# Designing a minibinder against GrpE

The target is the nucleotide exchange factor GrpE from Xanthomonadaceae.

Target sequence: MTQPPAAVTPAVVDLAVDAWKLARLFERVVARLDAGEQGRYVNQARFLLRRIDATLEAAGARLVSIEGQVFEPGQAATPLNLADFDADTPLVVAQMLEPIVMGREGVLRMGTMLLQPRPQGASP

Starting binder sequence: MTFKEVIRQLIKAFEKLIEKYGFTPEQAKKNPALSFLYHFYEILKKAADDVDDDDDDVDDDVEKEFRKELREFLEKLESQ

Computed backbone of the complex, before any changes:
């Protein structure tokens, strides 16, 4: 039995993005706990993010992060601090502030991000 | 600030998020597109119950960054 796909509305997207931000904040704090304490909480943080993805997938959308990738101007996220760097500086995505929202037919919503110079020792 | 307090503040922020969109946890539970709100809330509440009350202050750097990011989140949420 097939249910009609849920419509992806701006309100559902906004809610999912805001929930994603809180889940990511929880994840970042957990990642900085002492190693002996991280295990269960890391799994809880990842589970929250996967639940958001699963719910949106049923509605035909998904949230995408390009954190850690090499910056390229055609990416579906707006860098907020690009003007801080010379045009020749190799850059990577330091942090996704808002995720990219992908629908079935392409990008529904641009993400936002902060860039940084490619760190010493980072591999492409 | 303790990790338990971090979780408590995330719970409060999540409750403000639900209030902004006009949903109760019960309404979110019944709507498949909103079910993650119910699960998120339950997971945070359980995490708060599992953490010891008296230990494990987060590092000062972590606390500072957490408070900054949470403040920015709440300010943006309120401005919408």
């Amino acid at each position: 039995m097939t249910q009609p796909p849920a419509a992806v509305t701006p309100a559902v997207v906004d809610l999912a993005v805001d929930a994603w931000k809180l889940a990511r904040l929880f994840e970042r704090v957990v990642a900085r706990l002492d190693a002996g304490e991280q295990g269960r909480y890391v799994n809880q943080a990842r589970f929250l993010l996967r639940r958001i993805d699963a719910t949106l997938e049923a509605a035909g959308a998904r949230l995408v992060s390009i954190e850690g990738q090499v910056f390229e101007p055609g990416q579906a996220a707006t860098p907020l601090n690009l003007a801080d760097f010379d045009a020749d500086t190799p850059l990577v995505v330091a942090q996704m502030l808002e995720p990219i929202v992908m629908g079935r037919e392409g990008v529904l919503r641009m993400g936002t991000m902060l860039l940084q110079p490619r760190p010493q020792g980072a591999s492409p | 600030m303790t990790f338990k307090e971090v979780i408590r503040q995330l719970i409060k922020a999540f409750e403000k998020l639900i209030e902004k969109y006009g949903f109760t946890p019960e309404q979110a539970k019944k709507n498949p597109a909103l079910s993650f709100l119910y699960h998120f809330y339950e997971i945070l509440k359980k995490a708060a119950d599992d953490v010891d009350d008296d230990d494990d202050d987060v590092d000062d750097d972590v606390e500072k960054e957490f408070r900054k990011e949470l403040r920015e989140f709440l300010e943006k949420l309120e401005s919408q």

All structures and effects here are computed predictions, and real binding may differ.

## 1. F36D and D50Y

In binder helix 3, F36 packs against target L15, A16, A19, R51, I52 and T55, while D50 pairs with target R40. What follows from swapping them for aspartate and tyrosine?

Prediction: The variant is expected to hurt. D36 touches only R51, through a salt bridge, and Y50 has no steady partner. One new charge pair probably cannot replace so much packing. The starting design remains the parent sequence, the best so far, on which the next variant builds.

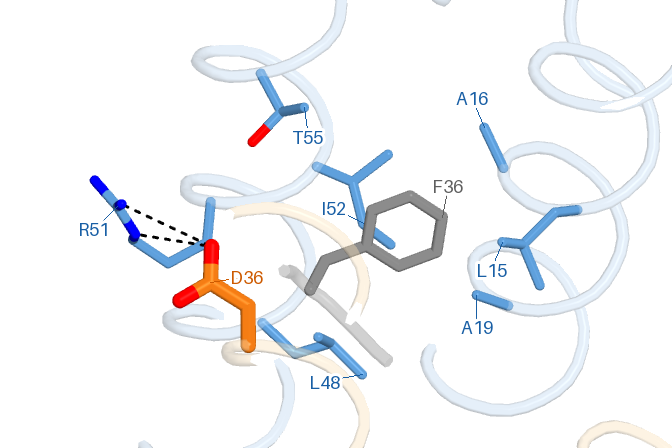
F36D near target L15, A19, R51 and I52, with the old side chain gray, the new one orange and target residues blue. Throughout, dashed lines are the polar contacts of just the one model drawn; some don't hold up in repeat predictions, and the text doesn't count them.

## 2. F3I and A33N

F3, in binder helix 1, contacts target F26, V29, V30, L33 and Y41; loop residue A33 of the binder grazes target T55. How do isoleucine and asparagine fare?

Prediction: Both are predicted to be tolerated, without gain, and the parent stays. I3 keeps only L33, and N33 still grazes T55. Binder I7 now reaches F26, perhaps compensating.

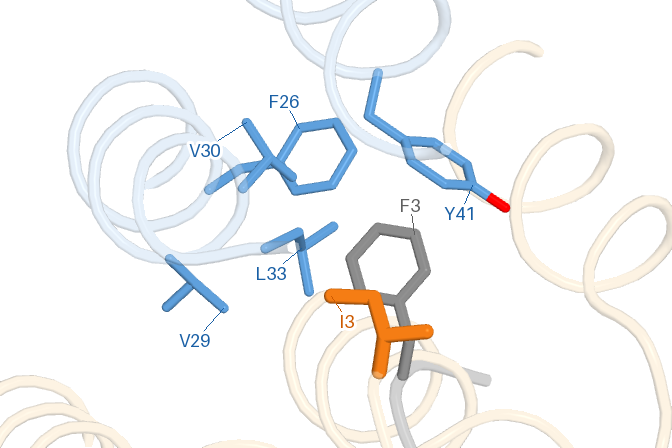
F3I beside target F26, V29, V30, L33 and Y41.

## 3. L17M, F23Y and H39Y

Binder L17, in helix 1, touches target L15, D18 and A19. Loop residue F23 meets target L15, and helix 3 residue H39 hydrogen-bonds to target R51. What do methionine and two tyrosines do?

Prediction: Together they are predicted to stabilize the complex, and all three enter the parent sequence. M17 adds target L22, Y23 keeps L15, and Y39 trades the hydrogen bond for packing against target F47 and R51. Broader nonpolar coverage may explain the gain.

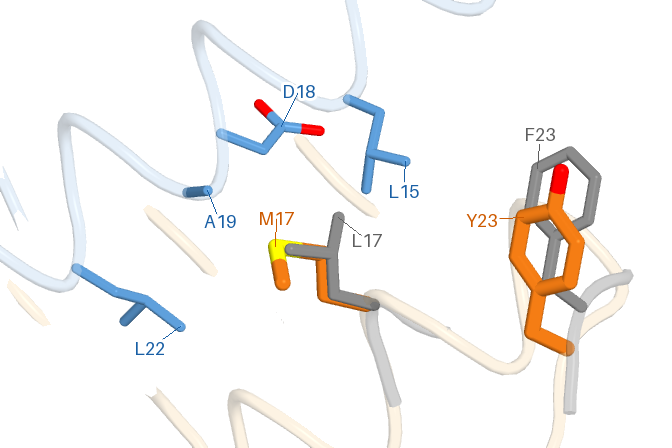
L17M and F23Y around target L15, D18, A19 and L22.

## 4. M17L, Y39H and L70F

Binder M17 reaches target L22, Y39 meets target F47 and R51, and L70, in helix 4, touches target L25. What if the first two revert while L70 becomes phenylalanine?

Prediction: This is expected to hurt, so the parent is retained. L17 loses L22, H39 loses F47, and F70 still meets L25. That fits a benefit from M17 or Y39, although F70 could also contribute to the decline.

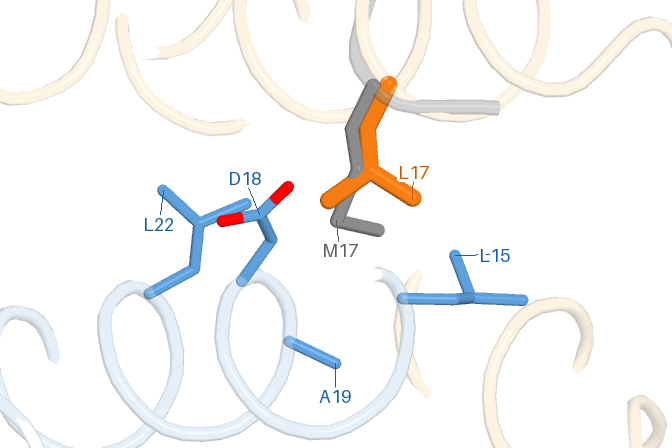
M17L beside target L15, D18, A19 and L22.

## 5. F3L and F40L

Binder F3 covers the target patch around V29, while F40, in helix 3, contacts target A19, L22, A23 and L48. Can leucines replace both rings?

Prediction: The pair is predicted to be damaging and is dropped. L3 retains only target L33 and Y41, and L40 loses A23. Shrinking both residues may leave the interface less well filled.

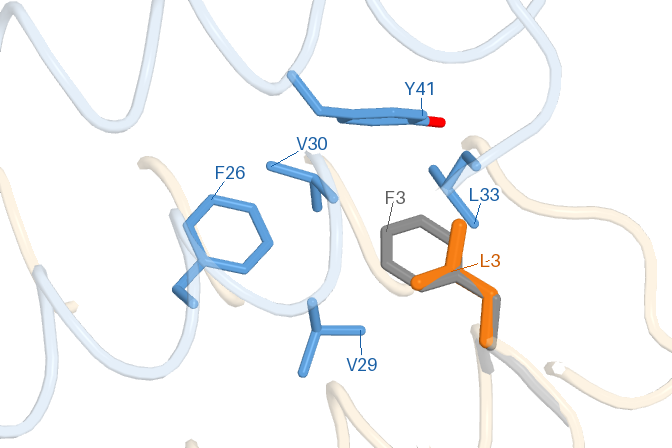
F3L near target F26, V29, V30, L33 and Y41.

## 6. Y21H and F36Y

Binder Y21, in helix 1, packs against target D14 and L15, hydrogen-bonding to D18 and the D14 backbone. F36 lies against target L15, A19, R51, I52 and T55. How do histidine and tyrosine compare?

Prediction: They are predicted to be advantageous and join the parent sequence. H21 loses only the backbone bond, and Y36 only L15. Binder L10 gains target L22, but other contacts disappear, so the improvement has no clear explanation.

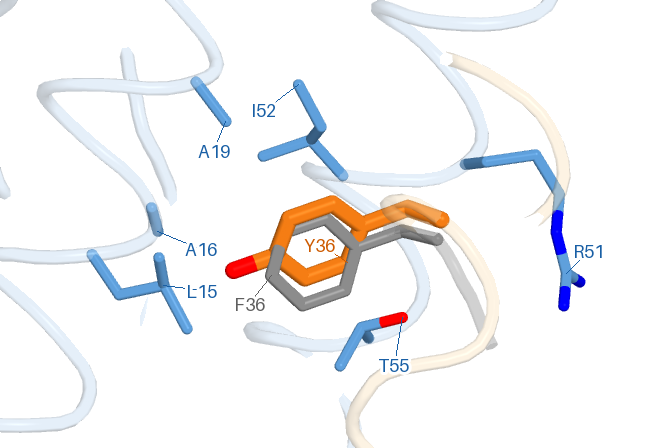
F36Y among target L15, A19, R51, I52 and T55.

## 7. F40I and Q80W

Binder F40 rests against target L22, A23 and L48; terminal Q80 brushes target D18. What changes with isoleucine and tryptophan?

Prediction: Little change in stability is expected, and the parent stands. I40 contacts target A19 and L48, while W80 has no lasting contact. Isoleucine may supply enough nonpolar bulk here.

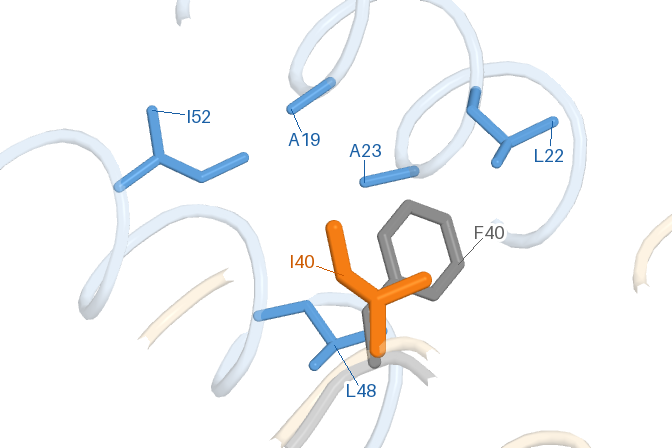
F40I near target A19, L22, A23 and L48.

## 8. F3Q, Y36D and Y39R

Binder F3 touches target V29, V30, L33 and Y41, while Y36 and Y39 both pack against target R51. What happens when all three aromatics turn polar or charged?

Prediction: The swaps are predicted to destabilize the complex severely and are discarded. Q3 loses most packing but hydrogen-bonds to target D34. D36 pairs with R51 yet loses target A19, and R39 brings positive charge beside R51. Lost packing and repulsion probably outweigh the new bonds.

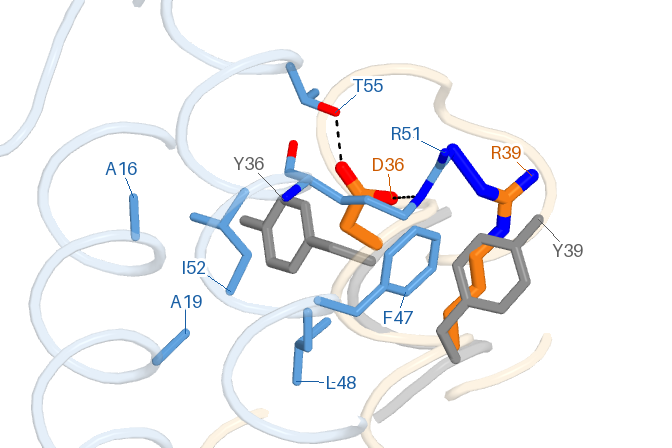
Y36D and Y39R around target A19, F47, R51 and I52.

## 9. H21R and L77A

Binder H21 hydrogen-bonds to target D18, which L77, in helix 4, only skims. How do arginine and alanine perform?

Prediction: They are expected to hurt, leaving the parent in place. R21 forms a salt bridge with D18, and A77 has no steady contact. Packing lost elsewhere, at target L22 and F26, may matter, but the cause is uncertain.

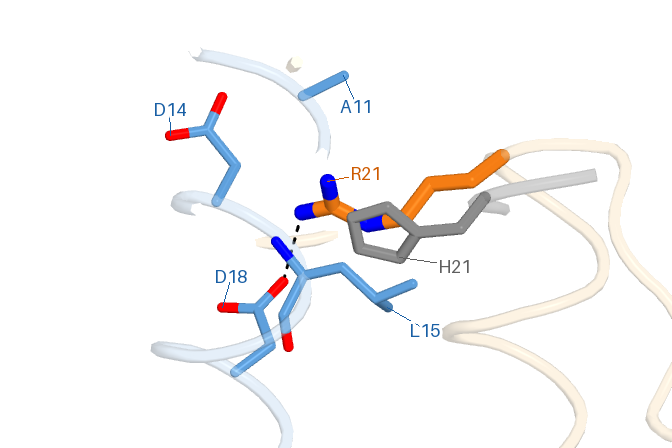
H21R beside target D14, L15 and D18.

## 10. K20R, S35T and Q80R

Binder K20, in helix 1, has no steady partner. S35, in helix 3, grazes target R51, and Q80 grazes target D18. What comes of two arginines and a threonine?

Prediction: The variant is predicted to be tolerated but no better, so the parent continues. R20 and T35 add no contacts. R80 pairs with D18 but approaches target K21, so attraction and repulsion may cancel.

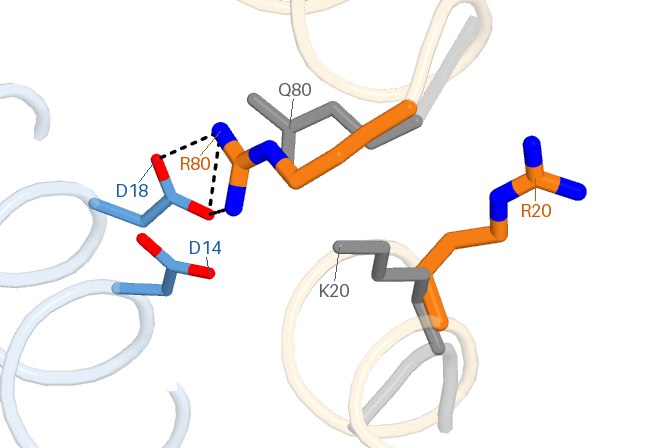
Q80R and K20R with target D14 and D18.

## 11. F3R, L70F and L77Y

Binder F3 covers target V29, V30, L33 and Y41, L70 contacts target L25, and L77 brushes D18. What is the effect of arginine, phenylalanine and tyrosine?

Prediction: The combination is predicted to be highly damaging and is set aside. R3 keeps only L33 and bonds to the target R32 backbone, while F70 loses L25. Y77 hydrogen-bonds to D18 as binder H21 lets go. Reduced nonpolar packing is a plausible cause.

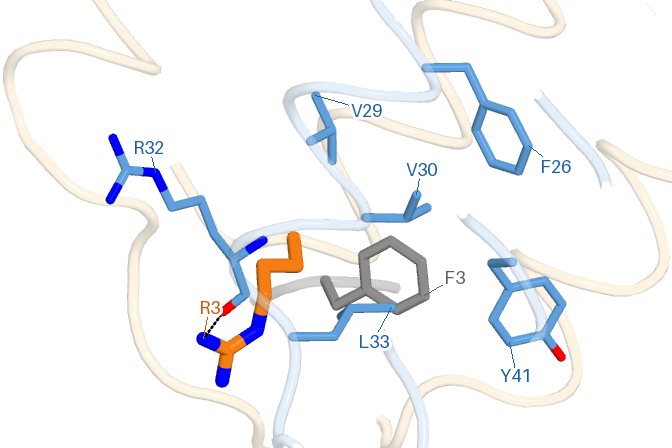
F3R near target V29, V30, R32, L33 and Y41.

## 12. F40K and E65H

Binder F40 meets target L22, A23 and L48, and E65, in helix 4, forms a salt bridge with target R32. How does the interface respond to lysine and histidine?

Prediction: These swaps are expected to hurt badly; the parent is kept. The binder shifts, K40 retains only L48, and H65 touches R32 without the salt bridge. Placing a charge against nonpolar residues is probably costly.

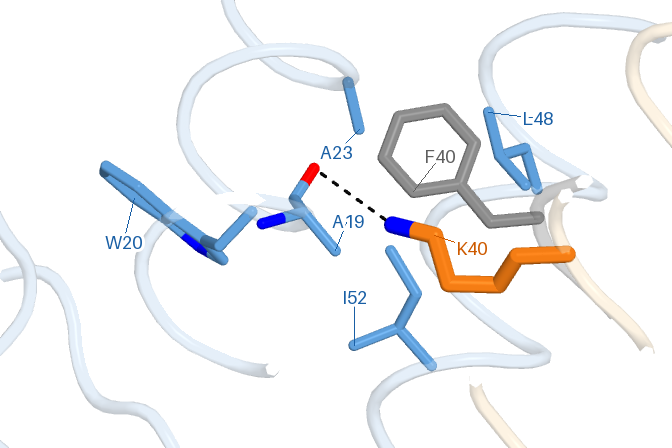
F40K near target A19, A23 and L48, with the old binder overlaid on the new pose.

## 13. M17G and F66N

Binder M17 contacts target D18 and A19, and F66, in helix 4, packs against target L25 and V29. What do glycine and asparagine bring?

Prediction: They are predicted to destabilize the complex sharply, and neither is adopted. G17 only grazes target L15, and N66 loses L25. Both remove nonpolar surface, and glycine may also weaken the helix.

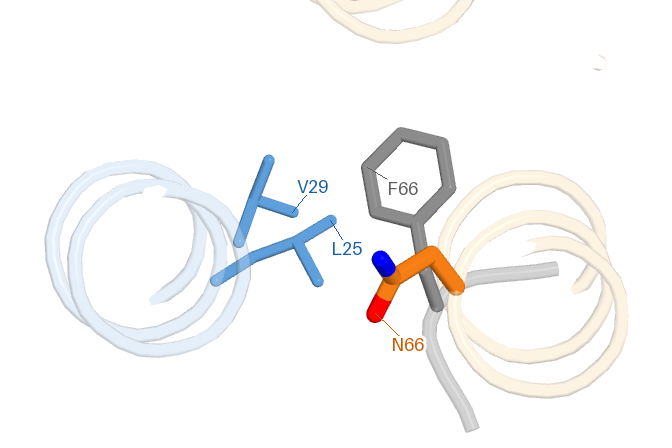
F66N beside target L25 and V29.

## 14. F3N, F40D and L70H

Binder F3, F40 and L70 pack against target V29, L22 and L25, respectively, among others. What if they become asparagine, aspartate and histidine?

Prediction: This variant is expected to be very damaging and is rejected. The binder moves: N3 bonds to the target D34 backbone, D40 pairs with target R51, and H70 scarcely reaches L25. The polar replacements apparently suit the original nonpolar surface poorly.

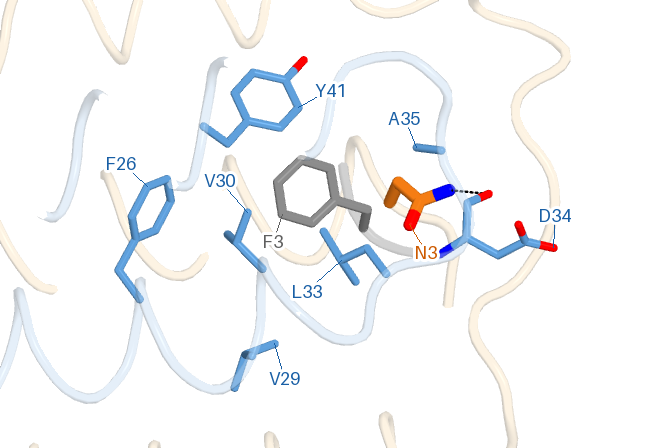
F3N near target V29, L33, D34 and A35.

## 15. F3Y, A13K and S35Y

Binder F3 lies by target V29, V30, L33 and Y41; A13, in helix 1, touches target L22; and S35 skims target R51. How do two tyrosines and a lysine fare?

Prediction: They are predicted to be tolerated, with no advantage over the parent, which stays. Y3 packs against target R32 and L33, while K13 and Y35 make only glancing contact. New packing elsewhere, including binder M17 against L22, may offset the losses.

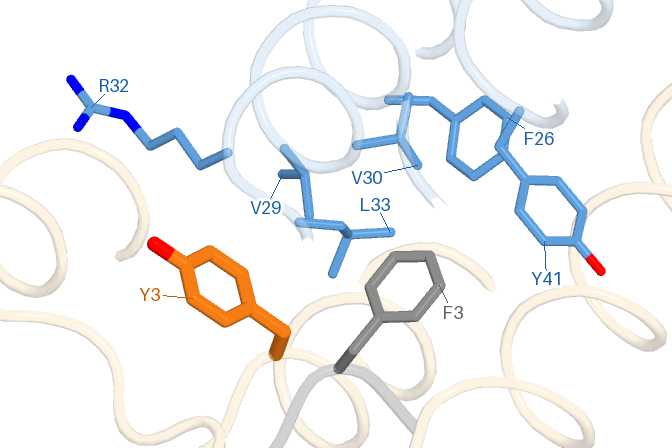
F3Y beside target V29, R32, L33 and Y41.

## 16. F3W and D50K

Binder F3 contacts the target's V29 patch, and D50 pairs with target R40. What results from a larger ring and a reversed charge?

Prediction: The pair is expected neither to help nor to hurt, so the parent remains. W3 packs against target V29, R32 and L33, while K50 loses the salt bridge. That bridge therefore seems dispensable, at least alongside W3.

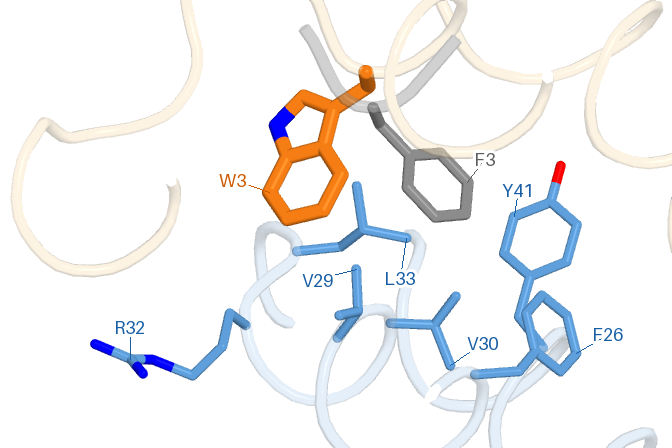
F3W near target V29, R32, L33 and Y41.

## 17. L10V, F40V and L77N

Binder L10, in helix 1, touches target L22, L25 and F26. F40 contacts target L22, A23 and L48, and L77 grazes D18. Do two valines and an asparagine suffice?

Prediction: The swaps are predicted to be strongly damaging and are not kept. V10 hardly reaches L22 or F26, V40 meets only target L48 and I52, and N77 stays peripheral. Shortening two side chains around L22 probably leaves a gap.

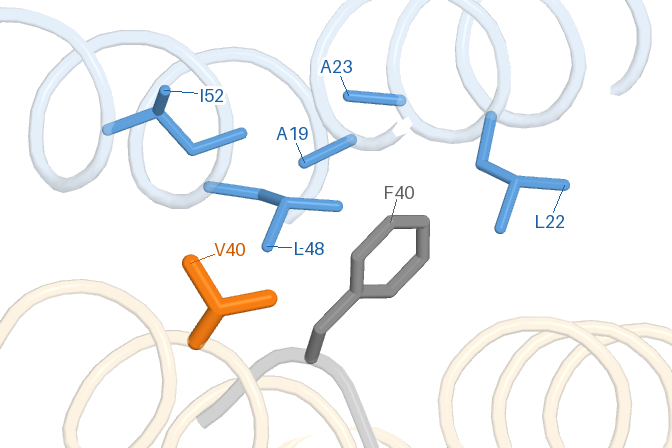
F40V among target L22, A23, L48 and I52.

## 18. E65Q and E69R

In binder helix 4, E65 and E69 form salt bridges with target R32 and R28, respectively. What happens with glutamine and arginine?

Prediction: The variant is predicted to destabilize the complex, and the parent holds. Both bridges vanish, as does one between binder D61 and R32. These target arginines appear to favor acidic partners.

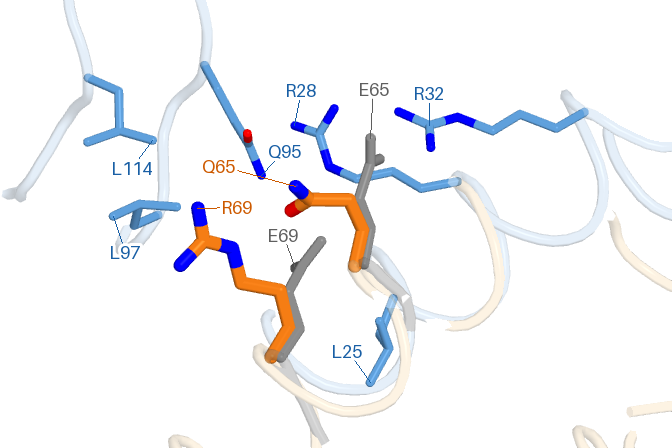
E69R and E65Q near target L25, R28 and R32.

## What GrpE wants from a binder

The best design is variant 6, carrying L17M, Y21H, F23Y, F36Y and H39Y.

Final sequence: MTFKEVIRQLIKAFEKMIEKHGYTPEQAKKNPALSYLYYFYEILKKAADDVDDDDDDVDDDVEKEFRKELREFLEKLESQ

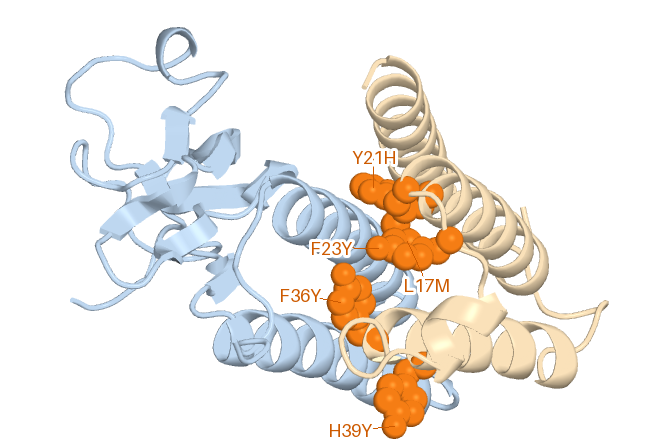
The final complex, with the target pale blue, the binder pale orange and side chains changed from the start as orange spheres.

The predictions favor broad nonpolar coverage of target A19, L22, L25, F26, V29 and L48. Binder L10, M17, F40 and F66 supply much of it, with isoleucine tolerated at 40. Position 3 accepts aromatics or isoleucine. Tyrosines at 36 and 39 suit the surface around target F47, R51 and I52, histidine at 21 hydrogen-bonds to target D18, and glutamates at 65 and 69 complement target R32 and R28.

The predictions argue against polar or charged replacements at binder positions 3, 36, 40 and 66, against shrinking several packing residues together, and against removing both glutamates. New salt bridges do not rescue variants that lose packing. Because every variant combines swaps, these preferences remain inferences about individual positions.